The starting design is a 69-residue minibinder with three helices, modelled against an inclusion body protein from Mucilaginibacter.

Starting design: SEERRETLRRLIQAYMKIMKKRGNDSPRDRRQFARGLQQSMAFMSPDEDDDDEEFLKDYQEIMAAFLAS

Target: MAISPASDSNEIVYIQIVIDTEAIIADNPTPSTNADSPTGLAHNYMYMVATRGNVFTPQSEGTADLNVKAITGDVIRWYAVSENGNFDTAVAIYKIARYDGSDDVFSTVDFNVFNRTGILPTDRTTFPITFSLQSYWFNSATILKTGTENYSISFALYRHTRDQAEPVLFGYFWWDPTLTIQF

Structure prediction before any mutation:
């Protein structure tokens, strides 16, 4: 067996998740409002995309059960967005956890915040673009070994209402994707 | 970069799967999703020197095609 050559640097695998929030709301009109007991979801609302084609099973991309191709030492970062860009509905991942008895394929998940100048469209068109400082966040973990791990992703779902300036919590949800790591 | 372009197209494909299942797709819905993709692009490059000019060019080209009805 061969250890990766020193010229092969570890990568960051970005997993973005597009969530069909209108379907979730329609199918779950009275969800949990307790973050420690989120409402479980069927696997037909989440569409996961890995950057750079880090997909072990090609059919899994664009599903709720993405299988990732990565190596030990790589970092995985997760970020979620609603099908309306977090405007009318917004999603925010607040917990990613391995199941009990997992193989510890990835490390304890960290929560990260960074600030960056973002690009904003103006009113009726996407252009001209303006810039403003914005806060971004994501969850990350380091790949520790090859294998398959079941884990859970929990997120909050907020809705904008006509009667309030700030979005209102609709509920807390989770699902249990699979992560498969292979060289 | 080509990697960012491909990822953006795949995110748009995820949106299109949702709209196909819903049986509905509108210019307003596309604009809302496109706004969210700006954060997705920032997420993919939080620690890198972004070439704002290259990123803007990639974003504009792909979003113009996506937003056309």
């Amino acid at each position: 067996m061969a250890i990766s050559p020193a010229s092969d640097s570890n990568e960051i695998v970005y997993i973005q998740i597009v969530i069909d929030t209108e379907a979730i709301i329609a199918d779950n009109p009275t969800p949990s409002t307790n973050a420690d007991s989120p409402t479980g979801l069927a696997h037909n609302y989440m569409y996961m995309v890995a950057t750079r084609g880090n997909v072990f099973t090609p059919q899994s991309e664009g599903t709720a059960d993405l299988n990732v191709k990565a190596i030990t030492g790589d970092v995985i970062r997760w970020y979620a967005v609603s099908e309306n860009g977090n405007f009318d509905t917004a999603v925010a991942i607040y917990k990613i956890a391995r199941y009990d008895g997992s193989d510890d394929v990835f490390s304890t998940v960290d929560f990260n915040v960074f600030n960056r100048t973002g690009i904003l469209p103006t009113d009726r068109t996407t252009f001209p673009i303006t810039f403003s400082l914005q806060s971004y966040w994501f969850n990350s973990a380091t790949i520790l070994k090859t294998g398959t791990e079941n884990y859970s992703i929990s997120f909050a779902l907020y809705r904008h209402t006509r009667d309030q300036a700030e979005p209102v919590l609709f509920g807390y949800f989770w699902w249990d994707p699979t992560l498969t790591i292979q060289f | 970069s080509e990697e960012r372009r491909e990822t953006l197209r795949r995110l748009i494909q995820a949106y299109m799967k949702i709209m196909k299942k819903r049986g509905n797709d509108s210019p307003r819905d596309r604009r809302q999703f496109a706004r969210g993709l700006q954060q997705s692009m920032a997420f993919m490059s939080p620690d890198e020197d972004d070439d704002d000019e290259e990123f803007l060019k990639d974003y504009q080209e792909i979003m113009a095609a996506f937003l056309a009805s």

Helix 1 crosses the target's strands at V18, Y47 and V49 and reaches its acidic D20 and E83. Helix 2 sets the binder's F43 among target Y14, R77, Y79 and F138, while helix 3 touches target I119.

All structures and effects here come from comparing computed models, not from measurement. Mutations are always in the binder, and each variant is compared with the parent sequence, the best design so far, which carries forward unless replaced.

## Variant 1

Problem: Binder Q39 hydrogen-bonds to target Y79 and rests against Y79 and Y136, while D52 has no lasting contact. Does Q39P+D52P affect binding?

Solution: It seems to: predicted binding improves, and this becomes the parent sequence. P39 loses the hydrogen bond but keeps both tyrosines, whose rings may suit its nonpolar ring. P52 stays off the target, though its contribution cannot be separated.

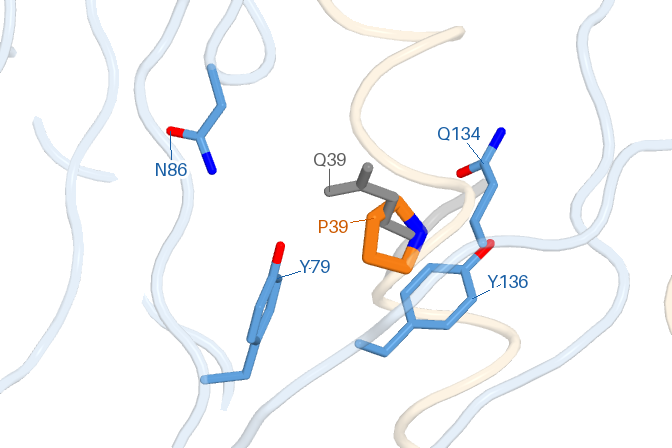
Q39P near target Y79 and Y136, with the old side chain gray, the new one orange and target residues blue. The close-ups each come from a single predicted structure, whose polar contacts are dashed; the text counts only contacts that most of the models share.

## Variant 2

Problem: Binder L11 touches target Q16 and V49, R22 forms salt bridges with target D20 and E83, and S40 hydrogen-bonds to Q16. Is L11V+R22W+S40P a gain or a loss?

Solution: A large predicted loss, and the binder shifts. V11 keeps its partners, W22 trades the salt bridges for a hydrogen bond to D20, and P40 disengages. Lost charge pairing and another proline in helix 2 may both hurt.

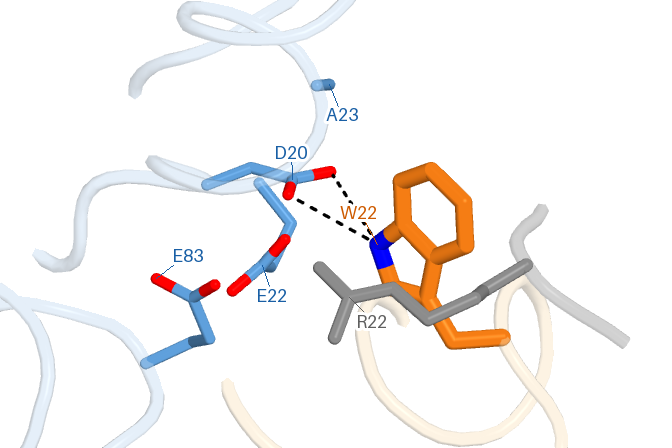
R22W beside target D20, E22, A23 and E83.

## Variant 3

Problem: Binder I18 touches target D20, Y47 and E83, F43 fills its aromatic-lined site, and L56 meets target I119 and I129. Is I18A+F43M+L56M likely to strengthen binding?

Solution: No, it is predicted to weaken it greatly. A18 reaches only Y47, and M56 swaps I129 for F131. M43 keeps most neighbors, but a flexible chain may fit them less well than a flat ring.

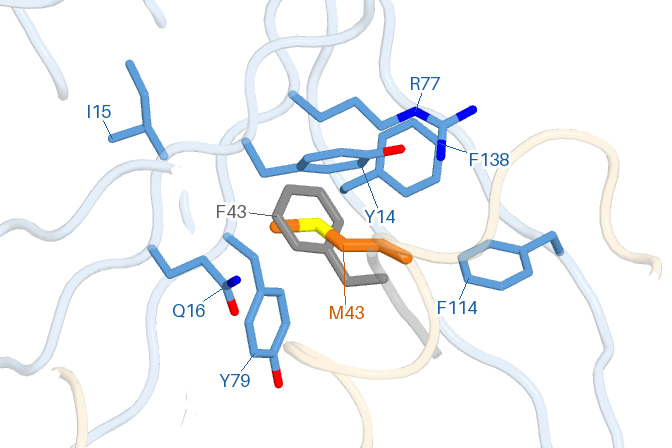
F43M among target Y14, R77, Y79 and F138.

## Variant 4

Problem: Binder E6 grazes target R52, R28 pairs with target D88, and Q38 hydrogen-bonds to target Q134, Y136 and the I119 backbone. Does E6L+R28Q+Q38T disrupt association?

Solution: Yes, severely in the model. None of the new residues holds a contact, and the binder moves. Glutamine lacks arginine's charge, and threonine is probably too short for Q38's hydrogen bonds.

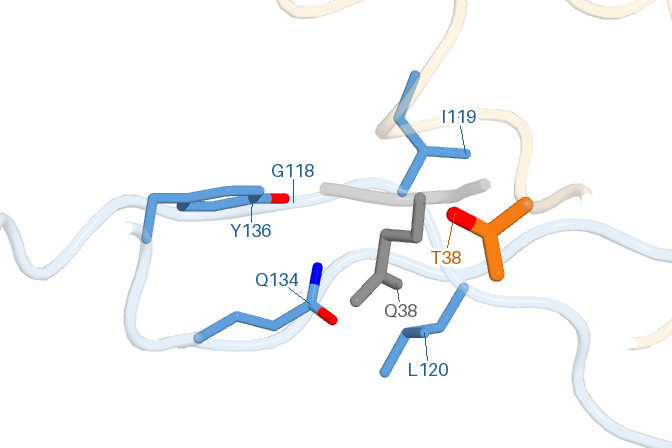
Q38T near target I119, Q134 and Y136.

## Variant 5

Problem: Binder N24 has no lasting contact, loop residue P46 touches target F114 and R116, and Q60 touches target F127. What would you expect N24T+P46M+Q60E to do to binding?

Solution: The prediction is that it strengthens it, making this the parent sequence. M46 reaches target Y14, R77, F114 and F138, and binder D47 gains a hydrogen bond to Y14. T24 stays clear and E60 only brushes target I129. Methionine covering the aromatic patch is a plausible cause, though it is not tested alone.

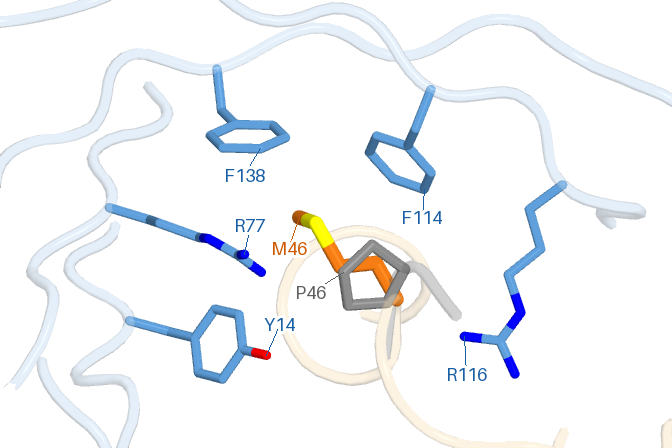
P46M beside target Y14, R77, F114 and F138.

## Variant 6

Problem: Binder K21 pairs with target D20 and hydrogen-bonds to the N44 backbone, while A42 sits against target Y136. Does K21R+A42D affect binding?

Solution: It appears to: modelled binding weakens. R21 adds a hydrogen bond to target Y47 and D42 adds one to Y136, but binder M44 and M46 leave target Y14. A charge at 42 may unsettle this largely nonpolar region.

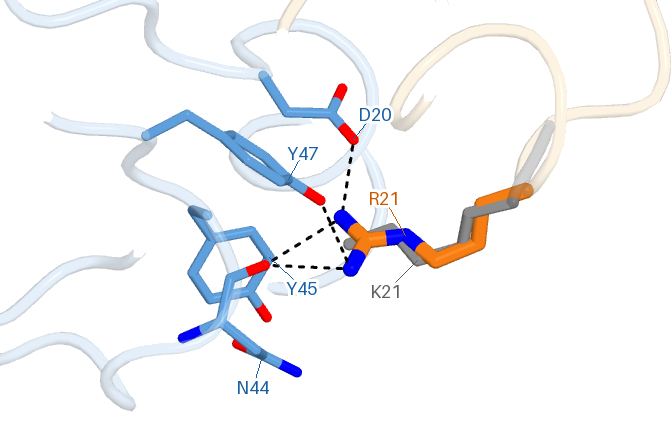
K21R near target D20, N44 and Y47.

## Variant 7

Problem: Binder E6 now pairs with target R52 and K21 with target D20, while Q38 touches target G118 and I119 and hydrogen-bonds to Y136. Would you call E6R+K21R+Q38A a gain or a loss?

Solution: A predicted loss. R6 pairs with target E61 instead, and R21 keeps D20. A38 only skims I119 and P121, so the missing glutamine is a plausible cost.

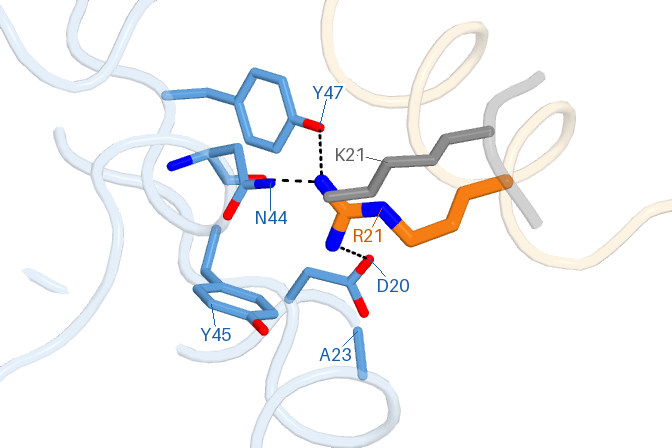
K21R beside target D20, A23, N44 and Y47.

## Variant 8

Problem: Binder L11 lies against target Q16 and V49, and A42 against target Y136. Is L11Q+A42D likely to strengthen binding?

Solution: No, predicted binding is much weaker. Q11 hydrogen-bonds to Q16 but leaves V49, and D42 detaches. A polar amide probably replaces leucine poorly beside valine.

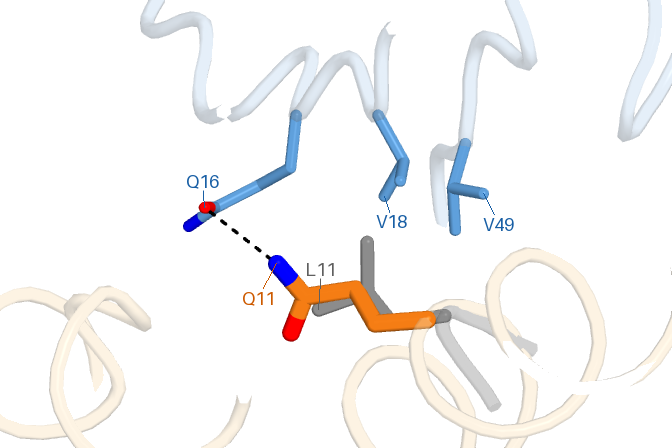
L11Q near target Q16, V18 and V49.

## Variant 9

Problem: Binder I18 touches target D20, Y47 and E83, while F43 and M46 share target Y14, R77 and F138. Does I18W+F43S+M46V disrupt association?

Solution: Yes, predicted association suffers badly, and the model cannot place the binder reliably. With no contacts to read, one can only suspect that smaller side chains vacate the aromatic patch or that tryptophan crowds helix 1.

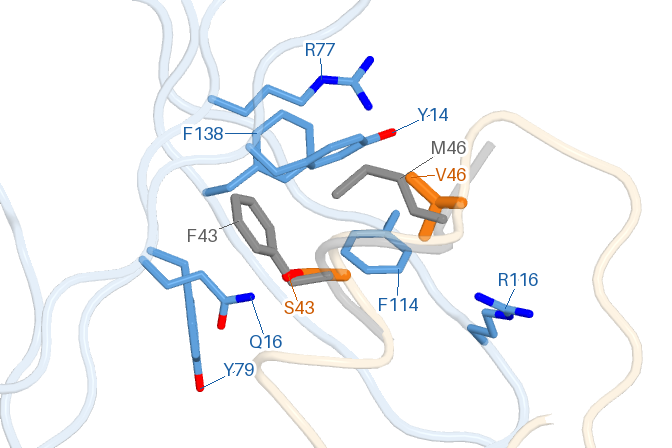
F43S+M46V laid onto the parent's pose, near target Y14, R77, Y79, F114 and F138.

## Variant 10

Problem: Binder L11 meets target Q16 and V49, while Q32 touches target N84 and hydrogen-bonds to D88. What should L11Q+Q32D do to binding?

Solution: Weaken it sharply, according to the model. Q11 again keeps Q16 without V49, and D32 loses its partners, perhaps because it is shorter and repelled by target D88.

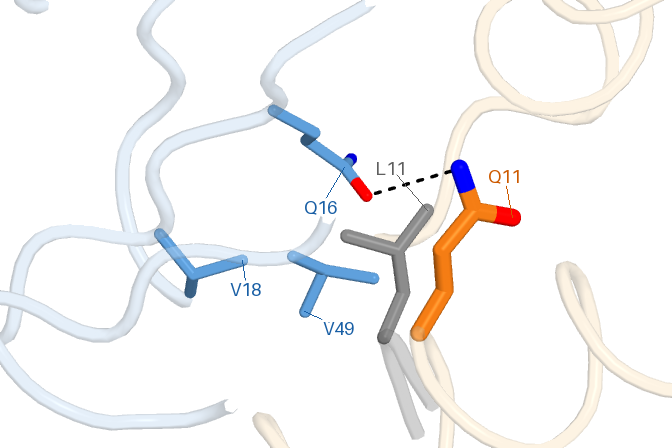
L11Q beside target Q16, V18 and V49.

## Variant 11

Problem: Binder Q32 engages target N84 and D88, and L56 covers target I119 and I129. Does Q32D+L56A affect binding?

Solution: It seems to: computed binding weakens. D32 only grazes target E83 and N84, and A56 touches target F131 instead of the isoleucines. The lost hydrogen bond and reduced nonpolar cover may both contribute.

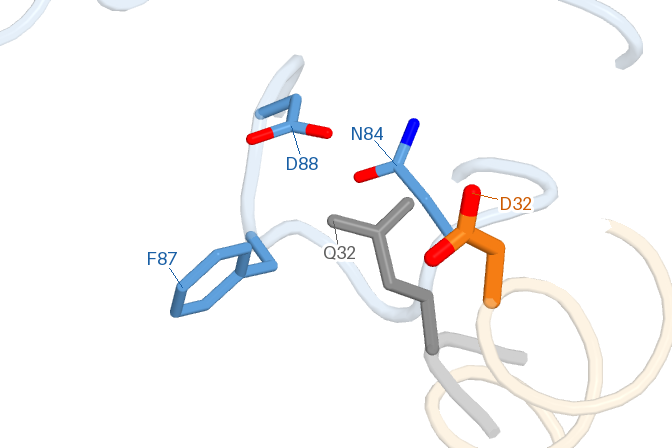
Q32D near target N84, F87 and D88.

## Variant 12

Problem: Binder A42 touches target Y136, and the S45 backbone hydrogen-bonds to target R116. Is A42D+S45A a gain or a loss?

Solution: Seemingly a loss, as modelled. D42 gains a salt bridge to R116 and a hydrogen bond to Y136, but A45 loses its bond and binder L11 leaves target Q16 and V49. The new polar contacts apparently fail to compensate.

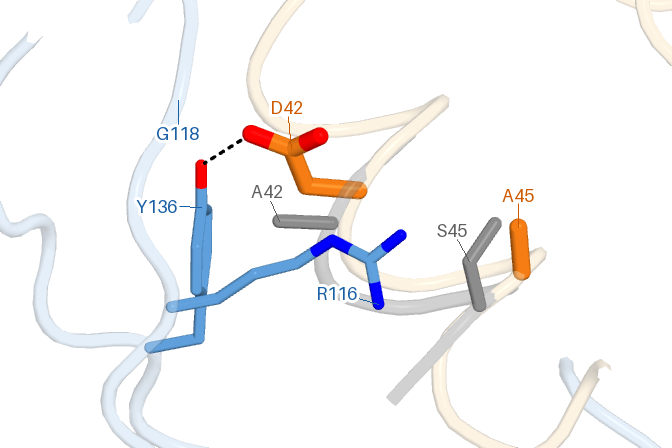
A42D+S45A beside target R116, G118 and Y136.

## Variant 13

Problem: Binder L11 touches target Q16 and V49, and Q38 engages target G118, I119 and Y136. Is L11M+Q38A likely to strengthen binding?

Solution: No, it is predicted to weaken it. M11 keeps leucine's partners, whereas A38 retains only I119. The lost hydrogen bond to Y136 may matter, as may binder A14 leaving target V18 and Y47.

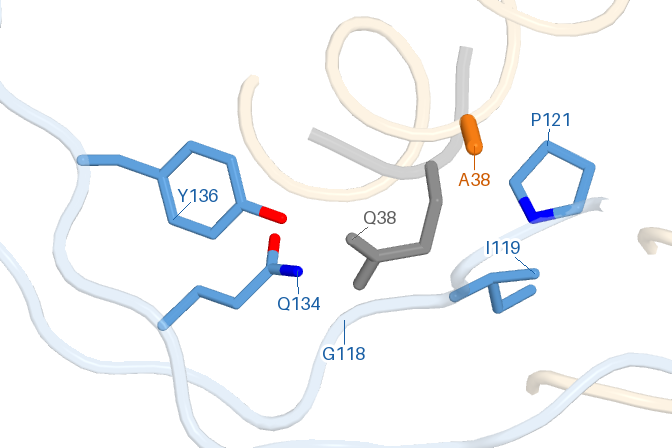
Q38A near target G118, I119 and Y136.

## Variant 14

Problem: Binder L11 meets target Q16 and V49, Q32 meets target N84 and D88, and L56 meets target I119 and I129. Does L11Q+Q32D+L56A disrupt association?

Solution: Yes, heavily in the prediction, and the binder shifts. Q11 scarcely reaches its partners, D32 detaches and A56 keeps only I129. The drop exceeds that of Q32D+L56A, suggesting that L11Q adds its own penalty.

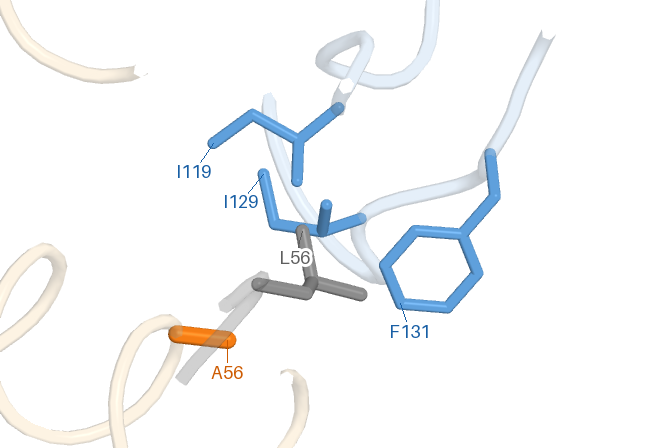
L56A beside target I119, I129 and F131.

## Variant 15

Problem: Binder G36 brushes target V81 and G85, while M46 lies against target Y14, R77, F114 and F138. What would you expect of G36Y+M46W?

Solution: Much weaker predicted binding. Y36 touches target N84, and W46 abandons the aromatic patch for target R116. Either ring may be too bulky for its site.

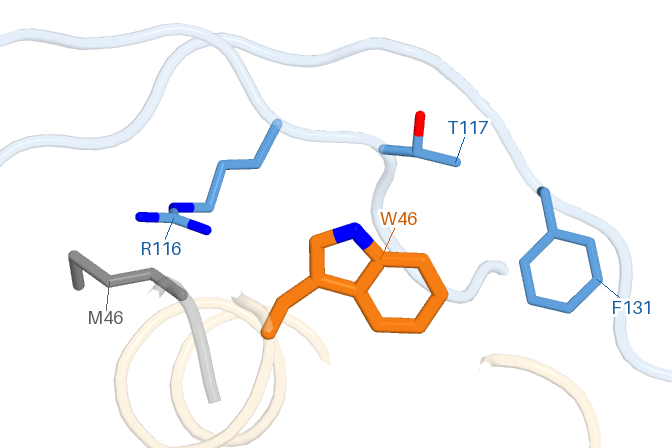
M46W near target R116, T117 and F131, with the old binder laid onto the new pose.

## Variant 16

Problem: Binder K21 engages target D20 and N44, while E48 grazes target R116. Does K21D+E48D affect binding?

Solution: It appears to: modelled binding falls steeply. D48 still grazes R116, while D21 hydrogen-bonds to target Y47 but loses both earlier partners. Reversing the charge beside D20 is the likelier cause.

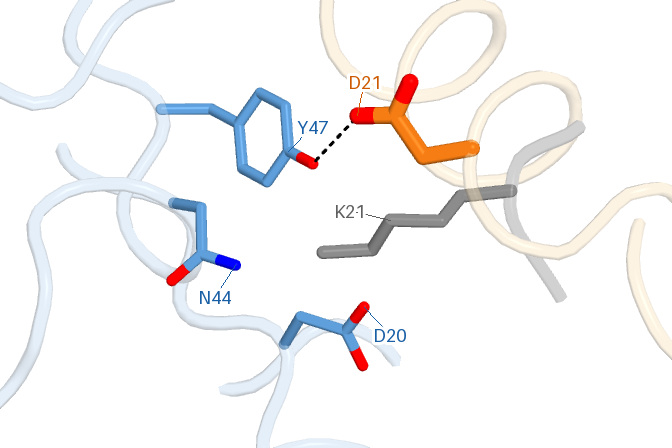
K21D beside target D20, N44 and Y47.

## Variant 17

Problem: Binder A42 touches target Y136, and F43 nestles among target Y14, Q16, R77, W78, Y79 and F138. Is A42V+F43W a gain or a loss?

Solution: A large computed loss. Neither new residue keeps a lasting contact, and binder Q32 leaves target N84 and D88. The added bulk probably keeps helix 2 from seating.

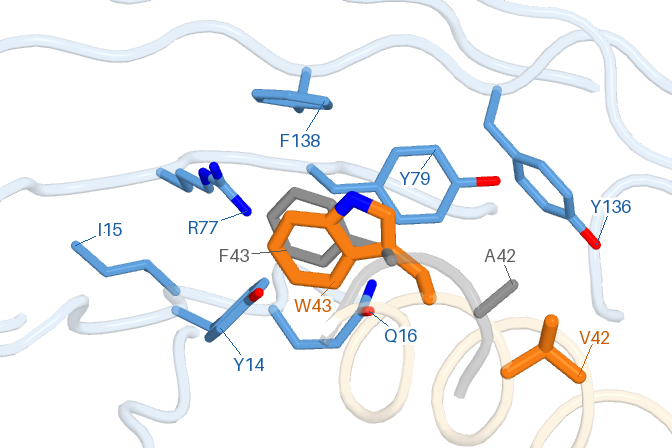
F43W+A42V near target Y14, R77, Y79, Y136 and F138.

## Variant 18

Problem: Binder L11 touches target Q16 and V49, P39 touches target Y79 and Y136, and M46 covers the patch around target F114. Is L11I+P39I+M46Q likely to strengthen binding?

Solution: No, predicted binding weakens. I11 keeps its partners, I39 adds target V81 and G85, and Q46 stays on the patch, hydrogen-bonding to target R77. These contacts do not explain the decline, although binder A14, I18 and M19 lose contacts along helix 1.

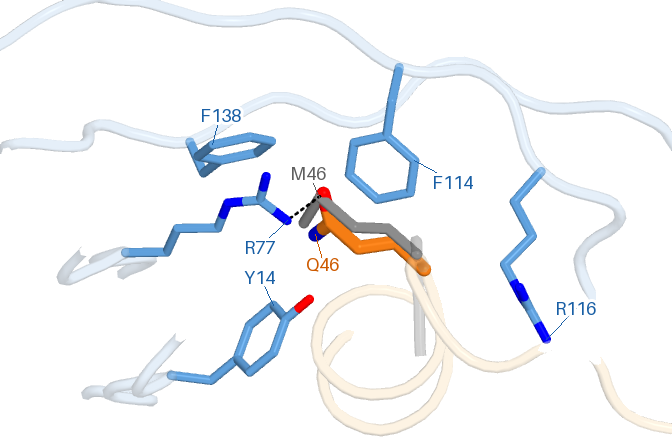
M46Q among target Y14, R77, F114 and F138.

## What the target favors

The best design is variant 5, which carries N24T+Q39P+P46M+D52P+Q60E and is predicted to bind better than the start.

Final design: SEERRETLRRLIQAYMKIMKKRGTDSPRDRRQFARGLQPSMAFMSMDEDDDPEEFLKDYEEIMAAFLAS

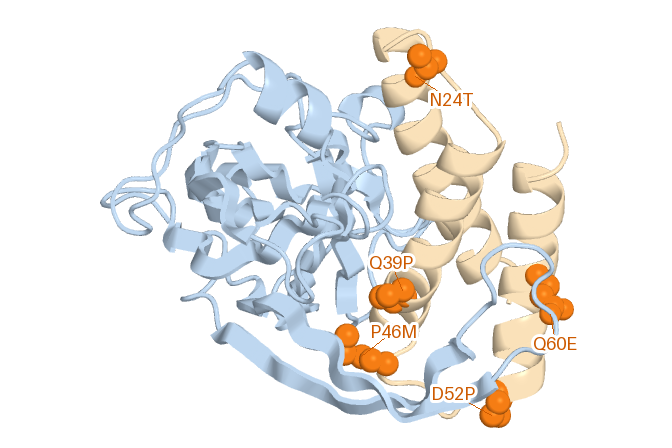
The final complex, with the target pale blue, the binder pale orange and side chains that differ from the start as orange spheres.

Because mutations come in groups, preferences at single positions are inferences. The predictions favor nonpolar cover for the target's aromatic surfaces: binder F43 and M46 around target Y14 and F138, with compact P39 and A42 against target Y136. They also favor leucine at binder 11 and 56, facing target V49 and I119, and isoleucine at 18 against target Y47.

Around these, the models favor positive K21 and R22 facing the target's acidic D20 and E83, and glutamines at binder 32 and 38 that reach target D88 and Y136. They disfavor aspartate at 21, 32 or 42, glutamine at 11, shorter side chains at 38, bulky rings at 36 or 46, and every tested replacement of F43. An extra hydrogen bond or salt bridge is no assurance of better predicted binding when contacts elsewhere are lost.